# Shaping a Minibinder Against a Response Regulator Domain

Our target is a response regulatory domain-containing protein from Hyphomicrobiales: MPRILVVDDEPLISMMVEDWLTELGCEVVGPVRSVADGIEFATAAALDGAILDIRLGDGDSYPLARALLSRGIPFAFATGQGDGGLEADFENQLILMKPFDFASVQDVVGKLLASQVTP

We start from this 94-residue minibinder: SERARRLIREMGFIVMAAAQSLKGEPDALEAAYEIAQRLAEEFAGHPEAARLLRAAVEVLRRHMESIRRGEDGREDVRTLIRIYGEIREEMRRQ

This is the structural model for those sequences.
């Protein structure tokens, strides 16, 4: 069962993504709502992938993304139109544009699990 | 059932679209409204789901008008979240 970290500070989104990942046969790690709460998971948890909201209440999720990148764990950013562009180090990451639906999550998860490696 | 899972997924999208509208990103509201209308028709034979879906259609209609007028839409979104929860519970009772 693939283990997917979910980091999003909107409780409704976390609940929906957790439901959808469970339906897809994934185990959800977290969900957590902040960089501070997510950093231990991103640095040490057994993970097959992650979905990270770009903007969190305590800052952007780039520290989490860097930790995952250094471990070779594939991940996608969840982002709204007003969040701006990605830093250059992450321009090749998968994106879930809000509002996203089940089909989009299914597609992203399939791509994350197929890659297993972030360049 | 597959129909019940699809209903829950599509309600999730509807609620997320409404929540995004409160952040100044209302672009998906018309799609959400059309989806809610289709679901209400599809589940017309399920009295409890139909009632909840028709309520969602009406709340979305009002919400889109409120957003167009620059009015506060937070209560509409809270109502949609409540409807989503009630649909999840109803579908679990199978």
């Amino acid at each position: 069962m693939p283990r997917i970290l979910v980091v999003d500070d909107e409780p409704l989104i976390s609940m929906m993504v957790e439901d959808w990942l469970t339906e897809l046969g994934c185990e959800v790690v977290g969900p957590v709502r902040s960089v501070a709460d997510g950093i231990e998971f991103a640095t040490a948890a057994a993970l097959d992938g992650a979905i990270l909201d770009i903007r969190l209440g305590d800052g952007d999720s780039y520290p989490l993304a860097r930790a995952l990148l250094s471990r070779g764990i594939p991940f996608a950013f969840a982002t709204g139109q007003g969040d701006g562009g990605l830093e250059a180090d992450f321009e090749n990451q998968l994106i879930l544009m809000k509002p996203f639906d089940f089909a989009s999550v299914q597609d992203v998860v399939g791509k994350l699990l197929a890659s297993q490696v972030t360049p | 059932s597959e129909r019940a899972r699809r209903l829950i997924r599509e309600m999730g999208f509807i609620v997320m679209a409404a929540a995004q509208s409160l952040k100044g990103e209302p672009d998906a509201l018309e799609a959400a409204y059309e989806i809610a209308q289709r679901l209400a028709e599809e589940f017309a034979g399920h009295p409890e789901a139909a009632r909840l879906l028709r309520a969602a259609v009406e709340v979305l209609r009002r919400h889109m008008e409120s957003i167009r007028r620059g009015e506060d839409g937070r209560e509409d979104v809270r109502t949609l979240i409540r409807i989503y929860g009630e649909i999840r519970e109803e579908m679990r009772r199978q």

Every structure and binding outcome here comes from a model, and none is measured.

The binder lays helix 1 across the target, with its F13, M16 and A17 against the target's P99. Nearby, its R9 rests on W20 and F102 and, like R5, pairs with the target's E23. From helix 4, the binder's Y84 covers the target's L12, M15 and M16, while R88 forms a salt bridge with D19. Each step modifies the current lead, our best design so far.

## The centre of the interface

We begin with M16L/R88H. Compared with the current lead, this binder shows a large loss of predicted affinity. The binder's M16 normally touches the target's I13, M16, P99 and F100, and R88 pairs with D19. Branched leucine may fit poorly, and histidine is short and mostly uncharged, but without a reliable pose we cannot blame either.

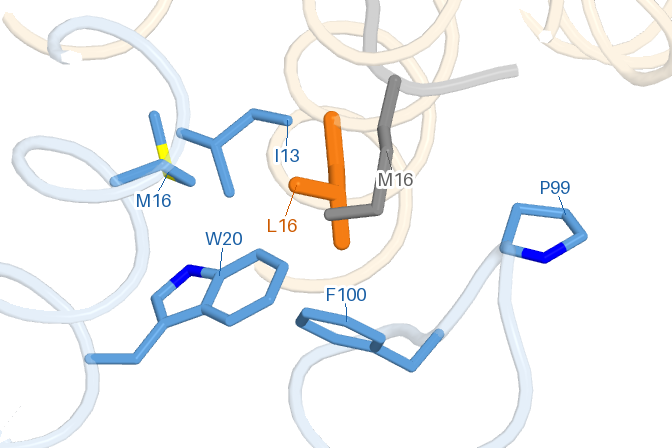
M16L near the target's I13, M16, P99 and F100, with the old side chain gray, the new one orange and target residues blue. Dashes in these pictures mark polar contacts in a single prediction; the description keeps to bonds found in a majority of the models.

Consider A17S/Y84P. Predicted affinity is sharply lowered, and again no convincing complex emerges. Serine puts a polar group against the target's P99, while proline removes the ring covering L12, M15 and M16 and may disrupt helix 4. Either could be responsible.

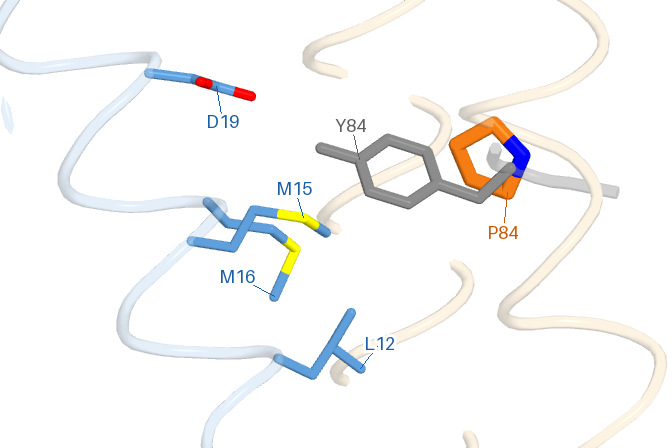
Y84P, laid onto the earlier pose, with the target's L12, M15, M16 and D19.

## Helix 1 and the surrounding contacts

R5G has a roughly neutral influence on predicted binding. The salt bridge to the target's E23 disappears and the pose shifts: the binder's K23 trades the target's E10 for D8, D9 and D53, and its E25 leaves Q81. The bridge seems dispensable, perhaps because others compensate. We keep the starting design.

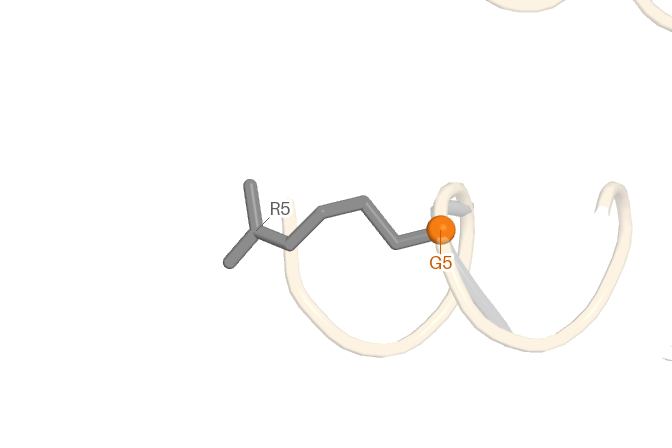
R5G, with the old binder laid onto the new pose and no target residue near enough to draw.

Where R9H is made, predicted affinity climbs. Histidine still rests on the target's W20 and F102, and a hydrogen bond to E23 replaces the salt bridge. A compact ring plausibly suits these aromatic neighbours better than a long, flexible arginine. This becomes the current lead.

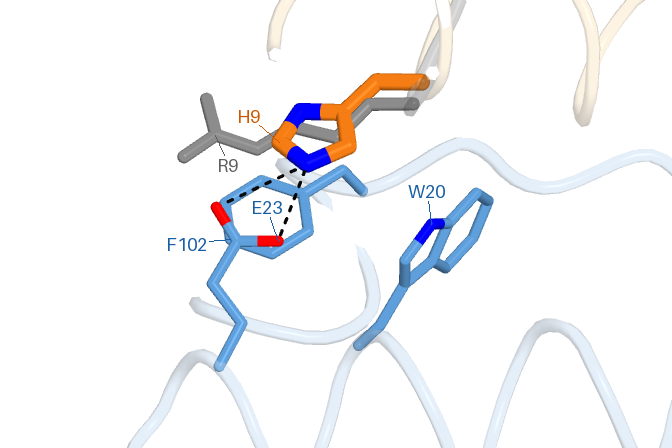
R9H beside the target's W20, E23 and F102.

So here's the deal with M16Q: it is predicted to bind about the same. Glutamine keeps methionine's contacts with the target's M16, P99 and F100, reaches I13, and hydrogen bonds to the F100 backbone. That bond may offset the cost of burying a polar group. We stay with methionine.

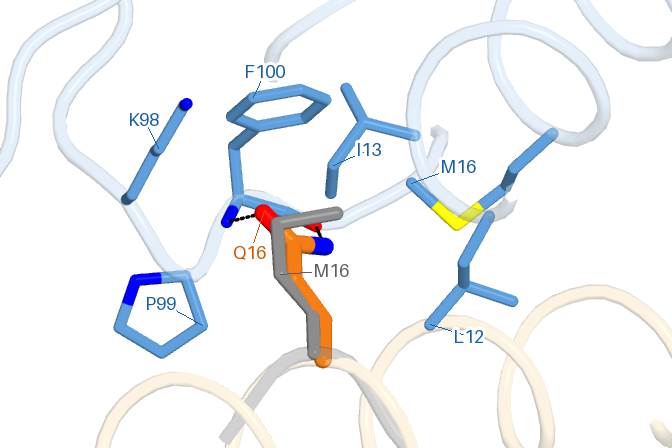
M16Q among the target's I13, M16, P99 and F100.

The R5A/Y84D variant binds far worse, the model predicts. Neither new residue holds a steady contact, the pose moves, and the binder's H9 loses its hydrogen bond to the target's E23. Since losing R5 was tolerated earlier, suspicion falls on aspartate, a short, charged substitute for a ring on hydrophobic surface, though this step does not isolate it.

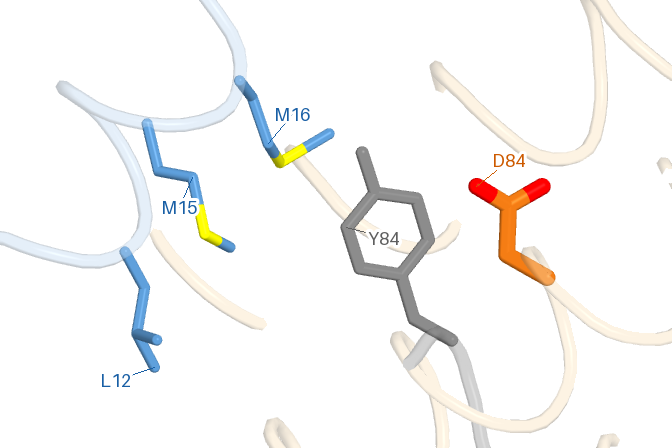
Y84D with the target's L12, M15 and M16.

Next to the current lead, F13I/K23L shows a steep drop in computed affinity. Leucine removes a positive charge near the target's K98, which sounds helpful, while isoleucine replaces the ring lying on P99 and D101. With no dependable pose, their effects remain entangled.

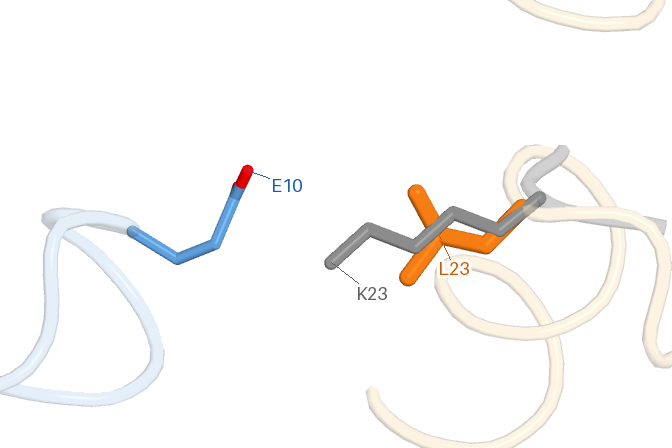
K23L, laid onto the earlier pose, near the target's E10.

## Helix 4 opposite the target's D19

Now take R88M. Predicted affinity is lowered. Arginine touches the target's M15 and pairs with D19, whereas methionine holds on to neither. Length without charge appears insufficient here.

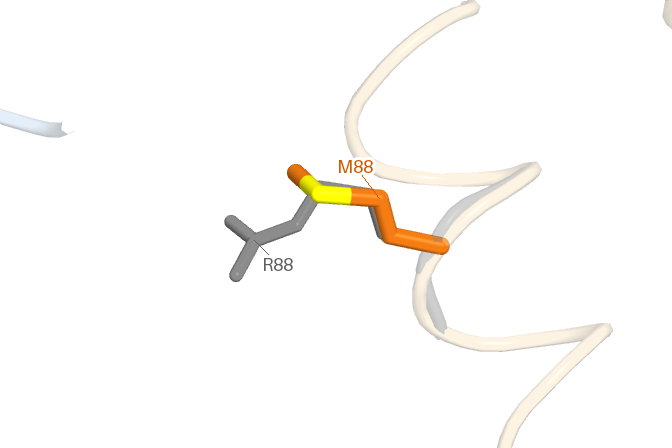
R88M, with the old binder laid onto the new pose and no target residue within drawing range.

R88K favors binding in the model. Lysine keeps the salt bridge to the target's D19 and gives up M15, while helix 1 picks up contacts with I13, M16 and E23. Alongside the methionine result, this suggests the charge matters, and lysine may let the binder settle more comfortably. The current lead now carries R9H/R88K.

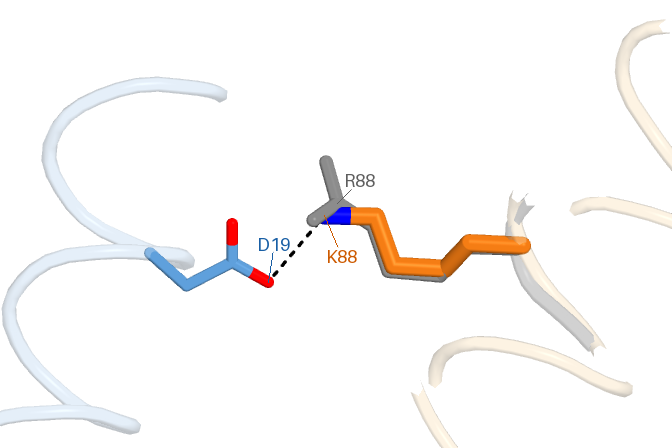
R88K and the target's D19, with the old binder laid onto the new pose.

## Along helix 1 and its neighbours

With A19R/E25F, predicted affinity is essentially preserved. The binder's A19 touches the target's L12 and I13; arginine instead pairs with E10. In the binder's loop, phenylalanine lies against the target's Q81 and G82, giving up a backbone hydrogen bond to Q81 but removing a negative charge near D83. Gains and losses may cancel, and neither swap is kept.

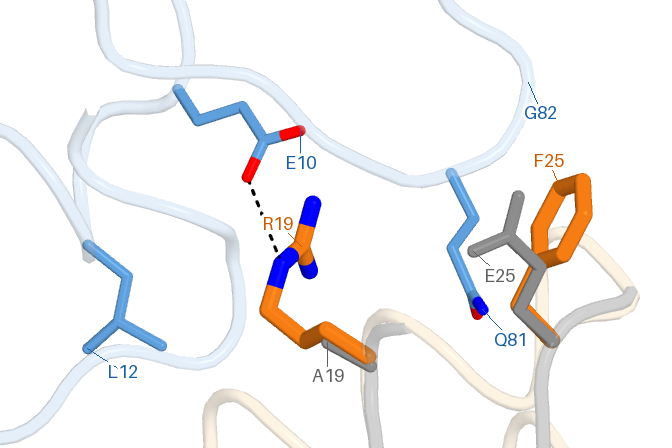
A19R/E25F near the target's E10, L12, Q81 and G82, with the old binder laid onto the new pose.

Here's the story with G12M/R74H: it is expected to bind much worse. The binder's G12 only grazes the target's M16 and W20, and its R74 pairs with E10. Added bulk or the loss of that charge could be to blame, and the model offers no trustworthy pose to decide.

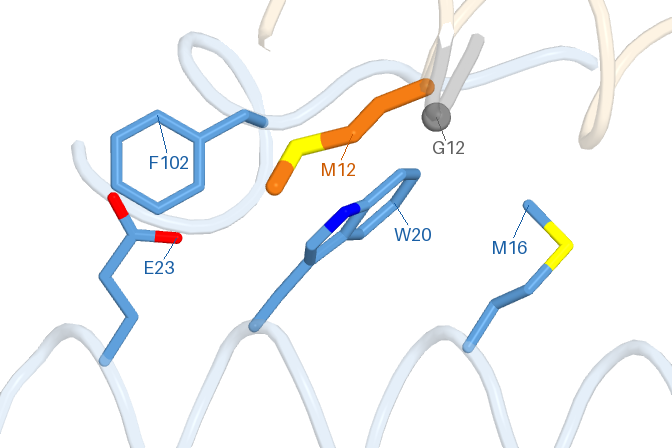
G12M with the target's M16, W20, E23 and F102.

The V15M/K88A variant binds far worse, by prediction. Methionine touches the target's M16 just as valine does, while alanine cannot reach D19. The missing salt bridge fits what we saw with R88M, although V15M may contribute too.

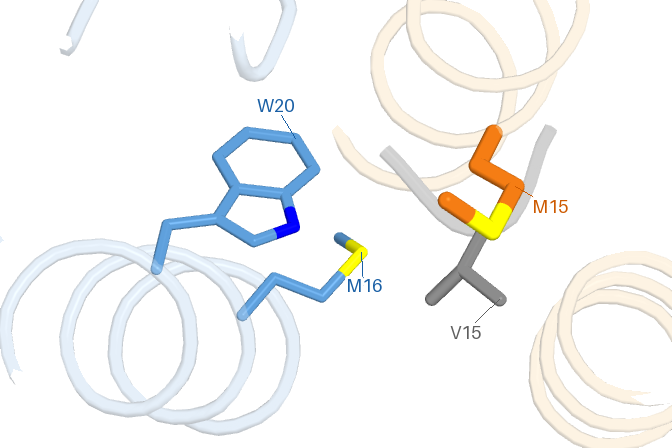
V15M beside the target's M16 and W20.

Compared with the current lead, A19M/E25F shows a gain in predicted affinity. Methionine keeps alanine's contacts with the target's L12 and I13 and extends to E10, while phenylalanine again lies on Q81 and G82. This variant differs from A19R/E25F only at position 19, so methionine outdoes arginine there, probably by covering the hydrophobic pair. What E25F contributes alone is unknown. Both swaps join the current lead.

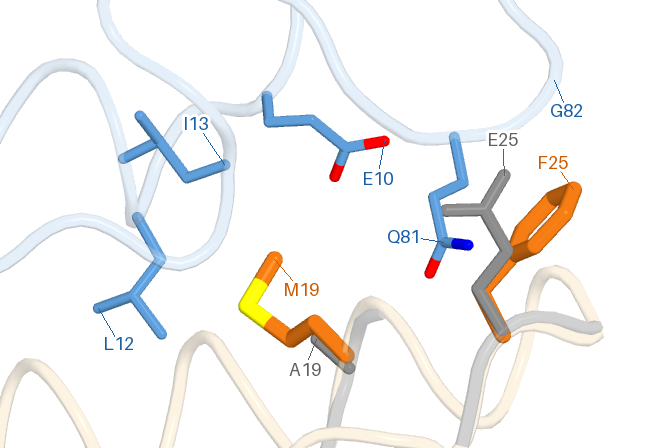
A19M/E25F with the target's E10, L12, I13, Q81 and G82, the old binder laid onto the new pose.

## Facing the target's M16 and P99

Consider Y84F. Predicted affinity falls a long way. Only a hydroxyl goes, and the ring keeps the target's M16 while losing L12. Tyrosine shows no hydrogen bond to the target, so the contacts hardly explain a drop this large.

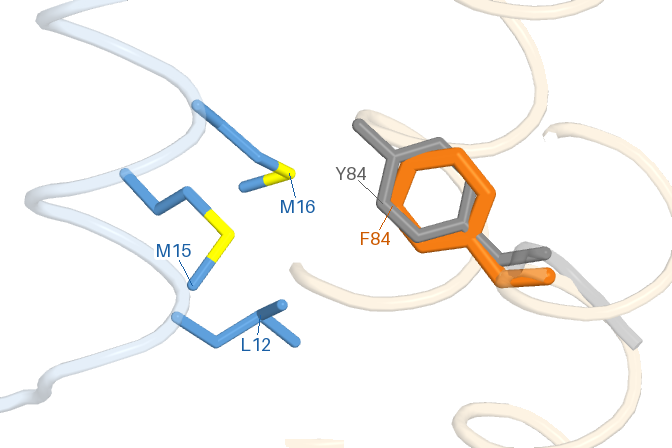
Y84F against the target's L12, M15 and M16.

G12M on its own strongly disfavors predicted binding. Methionine now presses on the target's M16 and W20, which glycine merely brushes. More contact is apparently crowding here, and this swap could by itself account for the G12M/R74H result.

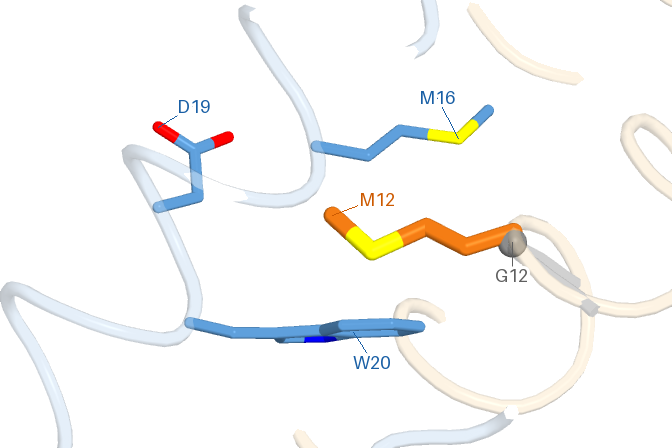
G12M near the target's M16, D19 and W20.

Where A17W is made, computed affinity plunges. Tryptophan still touches the target's P99, but the binder's A28 loses that proline and its F25 loses G82. The large ring probably wedges the neighbouring surfaces apart, so we keep alanine.

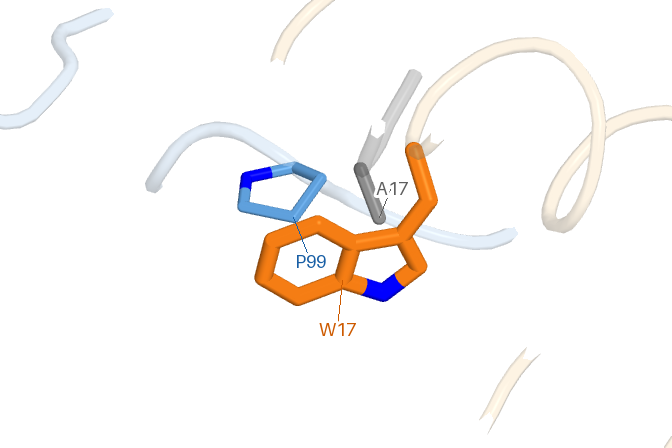
A17W against the target's P99.

## What this target wants

The best design carries R9H/A19M/E25F/R88K, has a confidently modelled interface, and is predicted to bind far better than the start: SERARRLIHEMGFIVMAAMQSLKGFPDALEAAYEIAQRLAEEFAGHPEAARLLRAAVEVLRRHMESIRRGEDGREDVRTLIRIYGEIKEEMRRQ

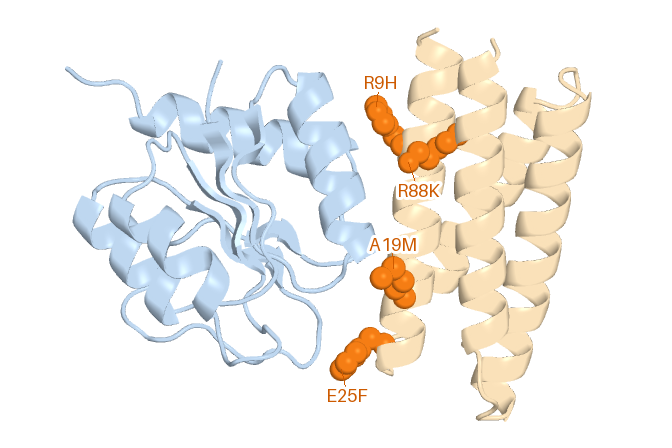
The final complex, with the target pale blue, the binder pale orange and the changed side chains as orange spheres.

The predictions favor a close fit over the target's hydrophobic surface. On the binder, that means histidine at 9 against W20, E23 and F102, and methionine at 19 over L12 and I13. Position 16 accepts methionine or glutamine beside P99 and F100. The rings of F13, on the target's P99, and F25, on Q81 and G82, belong to this fit, though neither was tested alone.

On helix 4, the predictions favor tyrosine at 84, over the target's L12 and M16, and a positive charge at 88 for D19, with lysine ahead of arginine. The binder's R5 appears optional.

They argue against bulk at binder positions 12 and 17, an uncharged residue at 88, and even the conservative change from tyrosine to phenylalanine at 84.